Researcher: The target is a type II toxin-antitoxin system MqsR family toxin from bacteria.

Target sequence: MVSRESILMTDTPYYSLEKIKRLLRNSDTRIITRRDRQEAAALGYADDDEMVDRVSQVTLDEFKKKMPSEDMPGYWQDVYNSIEPDGTKIYIKLQIREESGVIISFKRK

Starting binder: QQQQQQLSKVTKEQLRLKLARARFYGVPPEVVDAAARAVEAAGEDDNERLKELFRILSALIKAARQQQ

In silico complex, binder last:
């Protein structure tokens, strides 16, 4: 039977957004892929610091959905839909992996 | 610190995104307007000039955010 806590979790991120932001601020606990860097550069983000600063502005109101990670049982992926100052829609997917904050996606929607 | 991203080509679209961001983060309007004029004046194939403008705008945005 689905509990009240289970129902509430379907409406909220799997990972704490504030914890993700904290982990991403320290390069020792940050994971960003080359593909994500290239996709972010197309959006005008020059380096990891700019990407991290942008993620720091993501709000819980922008949360879209959570989804299980297919290649890492027990891990999830939190999807945020956000908007750039010029109106461009962007897709940001975040995870905590062990003790690191992970940007899974950072791209134009 | 993470390795800097390497951009083989910078487009005016990317620069316009950075200009909008510079305004949003509070870079002084006269500085943003000067950068906008430089972007419009540059040739679309002038990759070294466009890359220079990209770096300048990144630095301006970073400085503006540090004042917050």
């Amino acid at each position: 039977m689905v509990s009240r806590e289970s129902i509430l979790m379907t409406d909220t991120p799997y990972y704490s957004l504030e914890k993700i932001k904290r982990l991403l601020r320290n390069s020792d606990t940050r994971i960003i892929t080359r593909r994500d860097r290239q996709e972010a550069a197309a959006l005008g983000y020059a380096d990891d610091d700019e990407m991290v600063d942008r993620v720091s502005q993501v709000t819980l109101d922008e949360f879209k959905k959570k989804m299980p990670s297919e290649d890492m049982p027990g891990y999830w992926q939190d999807v945020y839909n956000s908007i750039e100052p010029d109106g461009t829609k962007i897709y940001i997917k975040l995870q905590i992996r062990e003790e690191s904050g992970v940007i899974i996606s950072f791209k134009r929607k | 610190q993470q390795q800097q991203q390497q951009l083989s080509k910078v487009t005016k679209e990317q620069l316009r995104l950075k200009l909008a961001r510079a305004r949003f983060y509070g870079v002084p309007p006269e500085v943003v307007d000067a950068a906008a004029r430089a972007v419009e004046a540059a040739g679309e194939d002038d990759n070294e000039r466009l890359k220079e403008l990209f770096r300048i705008l990144s630095a301006l945005i970073k400085a503006a955010r540090q004042q917050q």

Modeller: Everything said here about binding, structures and outcomes alike, comes from computational prediction rather than measurement.

Researcher: Would Q2E with R65Y in the binder disrupt binding to the target?

Modeller: No, predicted binding looks undisturbed, and the starting design remains the parent, the best design so far. In the binder's opening loop, Glu2 puts a negative charge near target Asp48, which Gln2 touched. In helix 3, Tyr65 gives up arginine's salt bridge to target Asp53 but rests against Asp53 and Gln57 and hydrogen-bonds to Ser56. Gains and losses may cancel.

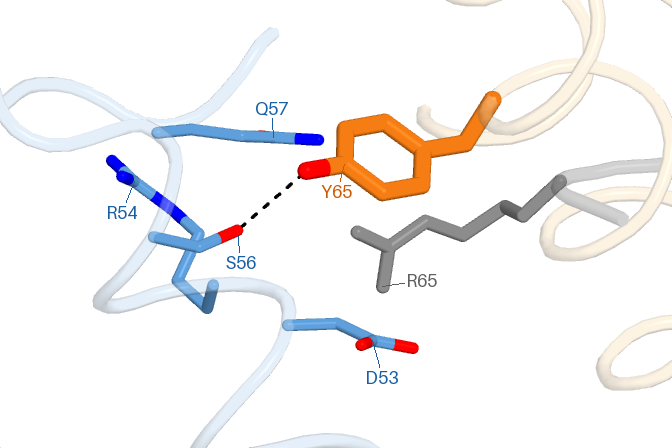
R65Y beside target Asp53, Ser56 and Gln57, with the old side chain gray, the new one orange and target residues blue. The close-ups each come from a single predicted structure, whose polar contacts are dashed; some don't hold up in repeat predictions, and the text doesn't count them.

Researcher: Is Q5F expected to be affinity-enhancing or affinity-reducing?

Modeller: Expected to be strongly enhancing, and this variant becomes the parent. Gln5, in the opening loop, touched target Arg37 and Ala46 and hydrogen-bonded to the Arg37 backbone. Phe5 nestles among Arg37, Ala41, Tyr45, Ala46, Asp47, Asp48 and Met51, and its backbone hydrogen-bonds to that of Ala46. The ring probably buries nonpolar surface and anchors the loop.

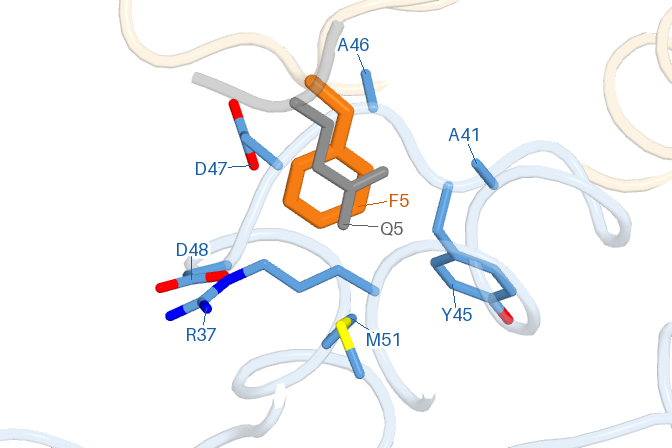
Q5F among target Arg37, Ala41, Tyr45, Ala46 and Met51.

Researcher: Does the F54S variant bind less or more avidly than the parent?

Modeller: Far less avidly, by prediction. Phe54 in helix 3 covers target Gly44 and Ala46, whereas serine makes no lasting contact. Binder Phe5 also loses its hold on Ala41 and Tyr45 and its backbone bond to Ala46, suggesting that one ring helps seat the other.

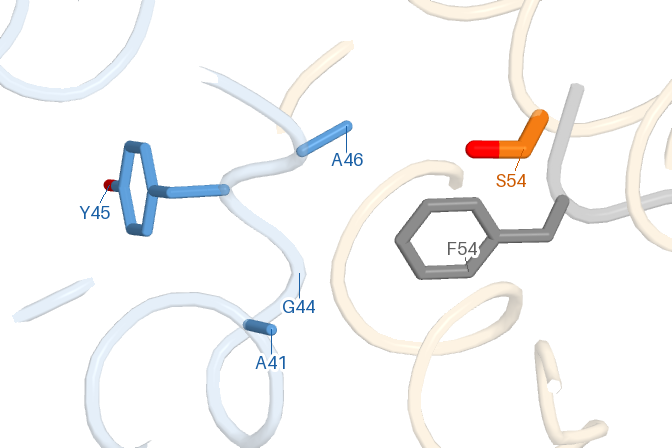
F54S near target Gly44 and Ala46.

Researcher: Would R65A disrupt binding?

Modeller: Yes, predicted binding is weakened. Arg65 lies against target Asp53 and pairs with its charge, while alanine falls short of the target. Since tyrosine was tolerated alongside Q2E, reaching this surface may matter more than the charge itself.

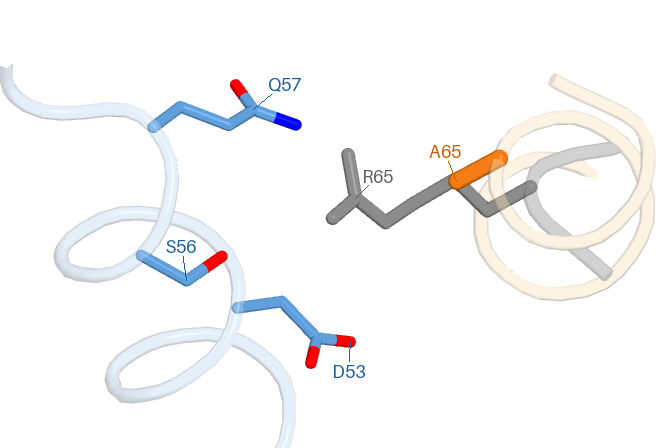
R65A near target Asp53, Ser56 and Gln57.

Researcher: Should F5Q with K18Q raise or lower affinity?

Modeller: It is expected to lower it sharply, and the binder can no longer be placed reliably. The pair removes the Phe5 ring and, in helix 1, Lys18, which touches target Gly44, hydrogen-bonds to its backbone and forms a salt bridge with Glu50. Both losses could contribute.

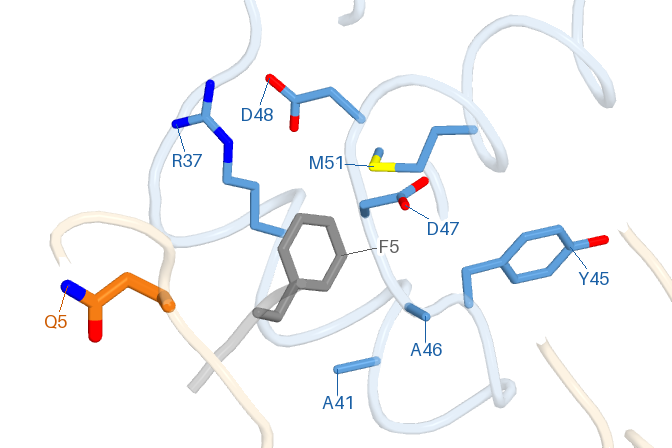
F5Q near target Arg37, Tyr45 and Ala46, with the variant laid onto the parent's pose.

Researcher: Is the variant with A20E and F24Y less or more avid than the parent?

Modeller: Far less avid, the predictions say. In the parent, both helix 1 residues meet target Pro85, and Ala20 also meets Asp86. Glu20 touches only Asp86, bringing acid against acid, while Tyr24 stays on Pro85. Repulsion is plausible, but the added hydroxyl could also be costly.

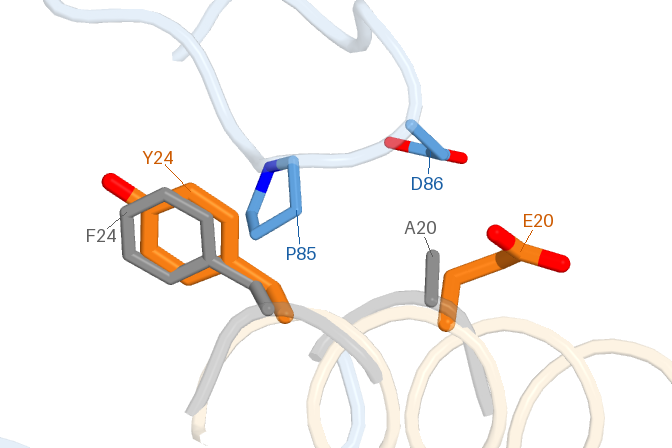
A20E and F24Y beside target Pro85 and Asp86.

Researcher: Would F54Y disturb binding?

Modeller: Yes, severely, in the prediction. Tyr54 still covers target Gly44 and Ala46 and adds hydrogen bonds to the backbones of Ala41 and Tyr45. However, binder Gln14 loses its bond to Ala41, and Ala20 leaves Pro85. Accommodating the hydroxyl may shift the binder, so extra hydrogen bonds need not mean a better fit.

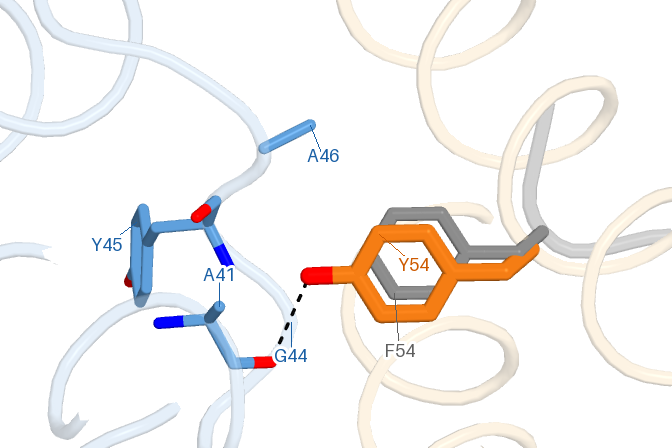
F54Y beside target Ala41, Gly44, Tyr45 and Ala46.

Researcher: Is F5M expected to enhance or reduce affinity?

Modeller: Expected to reduce it greatly. Of the broad target patch that Phe5 covers, Met5 touches only Ala46, and the backbone hydrogen bond is gone. Being hydrophobic seems insufficient here, as a flexible chain does not reproduce the ring's fit.

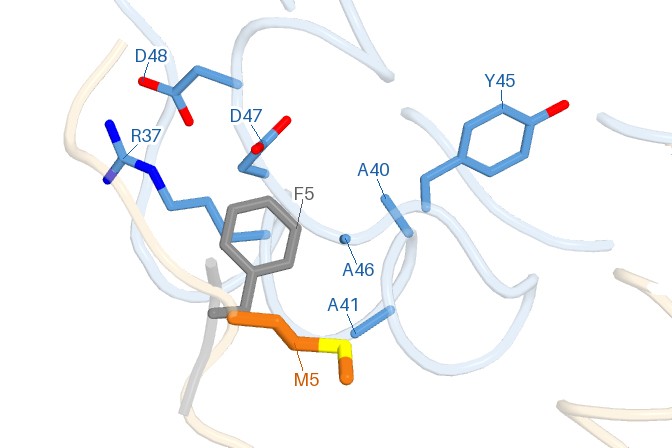
F5M near target Arg37, Tyr45 and Ala46.

Researcher: Does the variant combining F5Q and E13V bind less or more avidly?

Modeller: It is predicted to bind much less avidly, with no dependable placement on the target. Besides the Phe5 ring, it gives up the salt bridge from Glu13 in helix 1 to target Arg108. The cost of valine itself cannot be separated out.

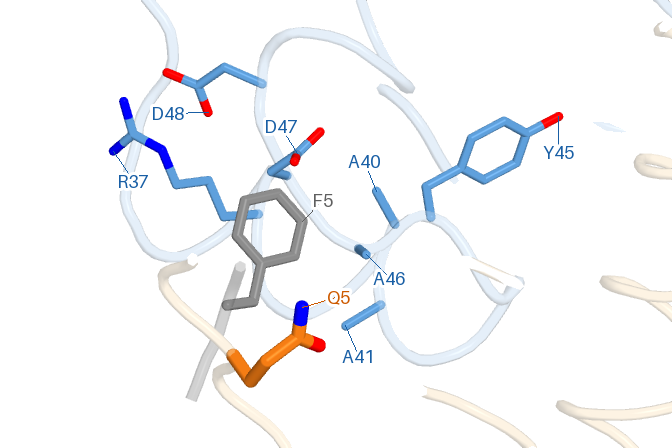
F5Q near target Arg37, Ala41, Tyr45 and Ala46.

Researcher: Would Q14L disrupt binding?

Modeller: Yes, modelled binding is badly disrupted. Gln14 in helix 1 hydrogen-bonds to the backbone of target Ala41 and touches Ala42. Leucine cannot make that bond and lies against Leu43 and Gly44 instead. The backbone at the end of this target helix probably needs a polar partner.

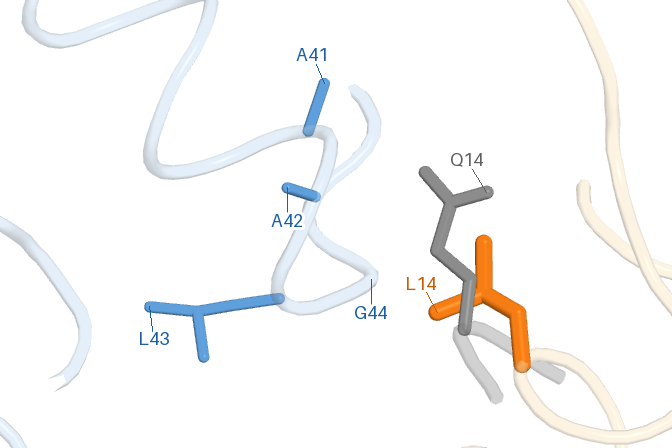
Q14L beside target Ala41, Ala42, Leu43 and Gly44.

Researcher: Is Q2N with L17H likely to enhance or reduce affinity?

Modeller: It is expected to enhance it, and both substitutions enter the parent. Gln2 had no persistent contact in the Phe5 design, whereas Asn2 touches target Asp47 and hydrogen-bonds to the side chain and backbone of Asp49. In helix 1, His17 keeps leucine's contact with target Leu43, adds Thr88 and hydrogen-bonds to Asp86. Both supply donors to acidic surfaces, and either could account for the gain.

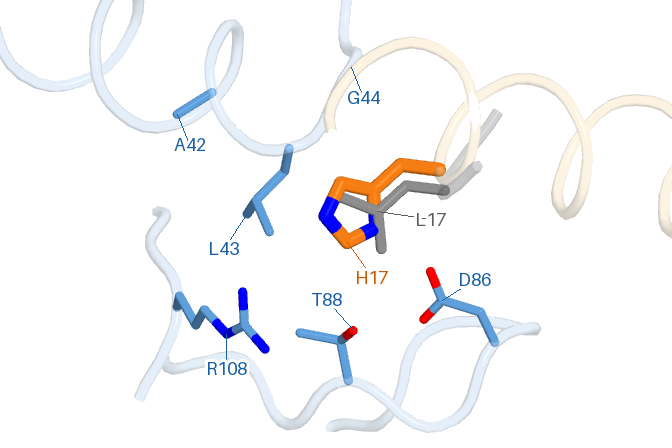
L17H among target Leu43, Asp86 and Thr88.

Researcher: Does the L60E variant bind less or more avidly than this parent?

Modeller: More avidly, as computed, so Glu60 is carried forward. Neither leucine nor glutamate engages the target from this helix 3 position. Elsewhere, binder Gln14 gains contact with Ala41 and binder Arg21 loses some with Gly44. The contacts do not explain the improvement.

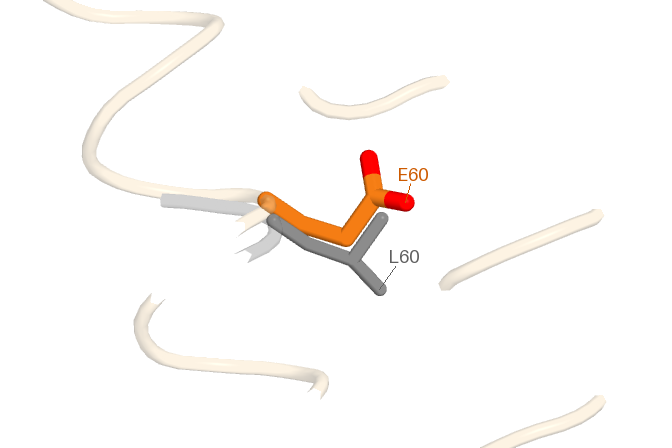
L60E, with no target residue close enough to be drawn.

Researcher: Would K18N impair binding?

Modeller: Yes, predicted binding is weaker. Asn18 preserves lysine's contact and backbone hydrogen bond with target Gly44 but loses the salt bridge to Glu50. Binder His17 also swaps hydrogen-bond partners, leaving Asp86 for Glu84 and the Leu43 backbone. The missing charge pair is a likely cause.

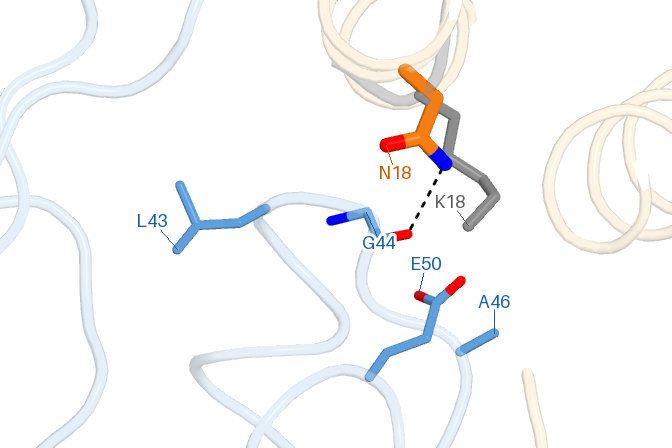
K18N near target Gly44 and Glu50.

Researcher: Which way should K18Q with R55Q move affinity?

Modeller: It is expected to fall. Gln18 likewise keeps target Gly44 without pairing with Glu50, and binder Gln14 lets go of Ala41 and Ala42. Position 55 in helix 3 stays clear of the target with either residue. This fits a role for the Lys18 charge, though R55Q may contribute indirectly.

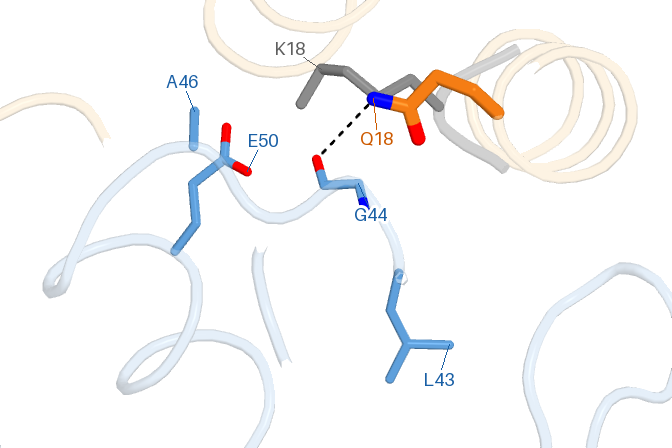
K18Q near target Gly44 and Glu50.

Researcher: Is the Y25S variant less or more avid than the parent?

Modeller: Less avid, by prediction. Tyr25 in helix 1 leans against target Gln57 and hydrogen-bonds to it. Serine also has a hydroxyl but loses both interactions, presumably because it lacks the ring's reach.

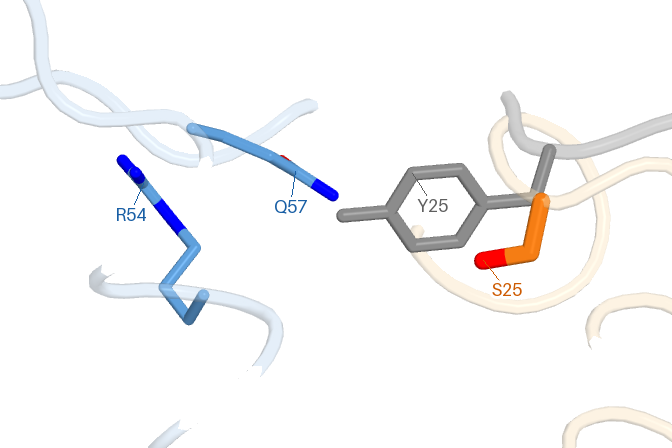
Y25S near target Arg54 and Gln57.

Researcher: Would F5H with H17I disrupt binding?

Modeller: Yes, the predicted disruption is severe, leaving no trustworthy binding arrangement. His5 offers a smaller, more polar ring than Phe5, and isoleucine cannot make His17's hydrogen bond to target Asp86. Either or both could be responsible.

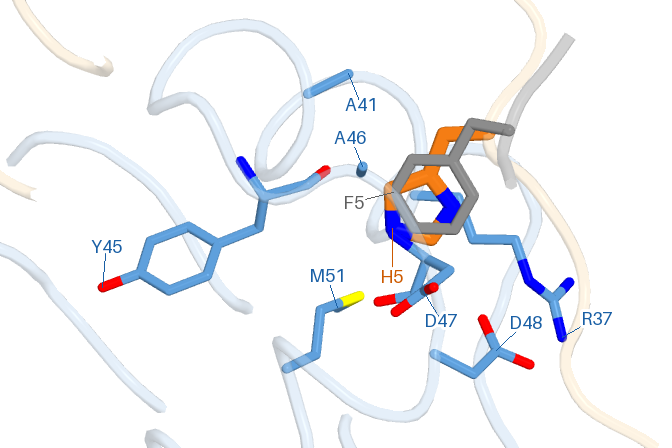
F5H near target Arg37, Tyr45, Ala46 and Met51.

Researcher: Is F5Q with H17F expected to be enhancing or reducing?

Modeller: Expected to reduce affinity. Gln5 retains only target Arg37 from the Phe5 patch. Phe17 touches target Leu43, Asp86 and Thr88 but lacks histidine's hydrogen bond. The decline is milder than in the earlier F5Q variants, although both the parent and the accompanying substitution differ, so Phe17 cannot be credited.

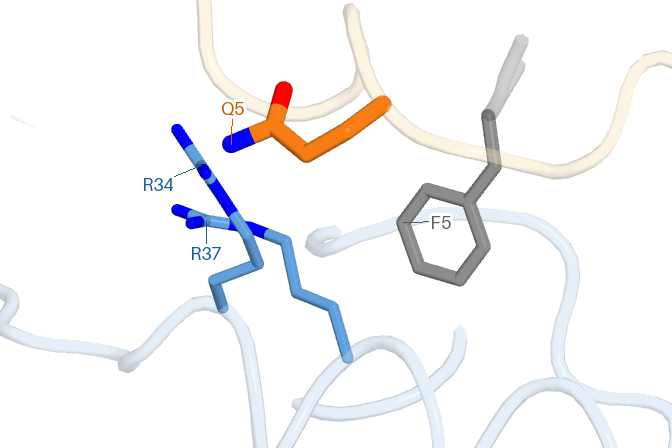
F5Q near target Arg34 and Arg37, with the old binder laid onto the new pose.

Researcher: Does the variant with F5H and K18F bind less or more avidly?

Modeller: Far less avidly, in the model, and its position on the target is uncertain. Histidine again replaces the Phe5 ring, while the side chain of Phe18 can neither hydrogen-bond to target Gly44 nor pair with Glu50. Their separate effects are unresolved.

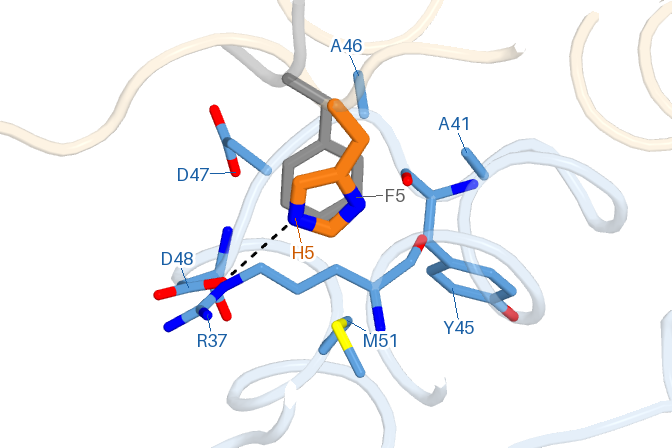
F5H near target Arg37, Ala41, Tyr45 and Ala46.

Researcher: Would E13R with K18R disrupt binding?

Modeller: Yes, predicted binding drops steeply. Glu13 only grazes target Arg108 in this parent, but Arg13 presses a second positive charge against it. Arg18 keeps lysine's interactions with Gly44 and Glu50, while binder His17 loses its bond to Asp86 and Arg21 its bond to the Leu43 backbone. Repulsion may be responsible, though the bulkier Arg18 could also unsettle its neighbours.

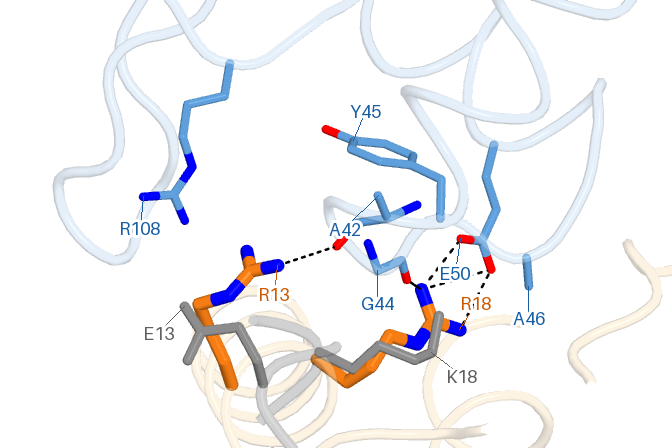
E13R and K18R near target Arg108, Gly44 and Glu50.

Researcher: Which design is best overall?

Modeller: The one carrying Q2N, Q5F, L17H and L60E. It is predicted to bind far better than the start, with a confidently modelled interface.

Final binder: QNQQFQLSKVTKEQLRHKLARARFYGVPPEVVDAAARAVEAAGEDDNERLKELFRILSAEIKAARQQQ

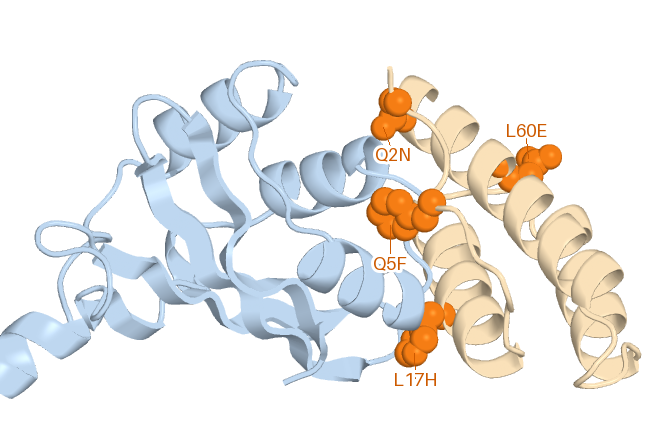
The final complex, with the target pale blue, the binder pale orange and side chains that differ from the start as orange spheres.

Researcher: What does this target want from a binder?

Modeller: The predictions favor phenylalanine at binder positions 5 and 54, around the target loop running from Gly44 to Ala46. Along helix 1, they favor Gln14 bonding to the Ala41 backbone, Lys18 bridging Gly44 and Glu50, and Tyr25 reaching Gln57. Position 65 seems to need a side chain long enough to meet target Asp53.

Binder Asn2 and His17 are favored as a pair, donating hydrogen bonds to target aspartates, and Glu60 helps for reasons that remain unclear. Binder Arg21, never varied, bonds to the target's Leu43 and Gly44 backbones and pairs with Glu50 and Glu84, while binder Ala20 and Phe24 sit against the Pro85 and Asp86 loop.

The predictions argue against replacing Phe5 or Phe54, even with similar residues, putting leucine at 14, removing the charge at 18, or shortening 25 or 65. More tentatively, since those substitutions came in pairs, they advise avoiding an acid at 20 beside target Asp86 and a positive charge at 13 beside target Arg108.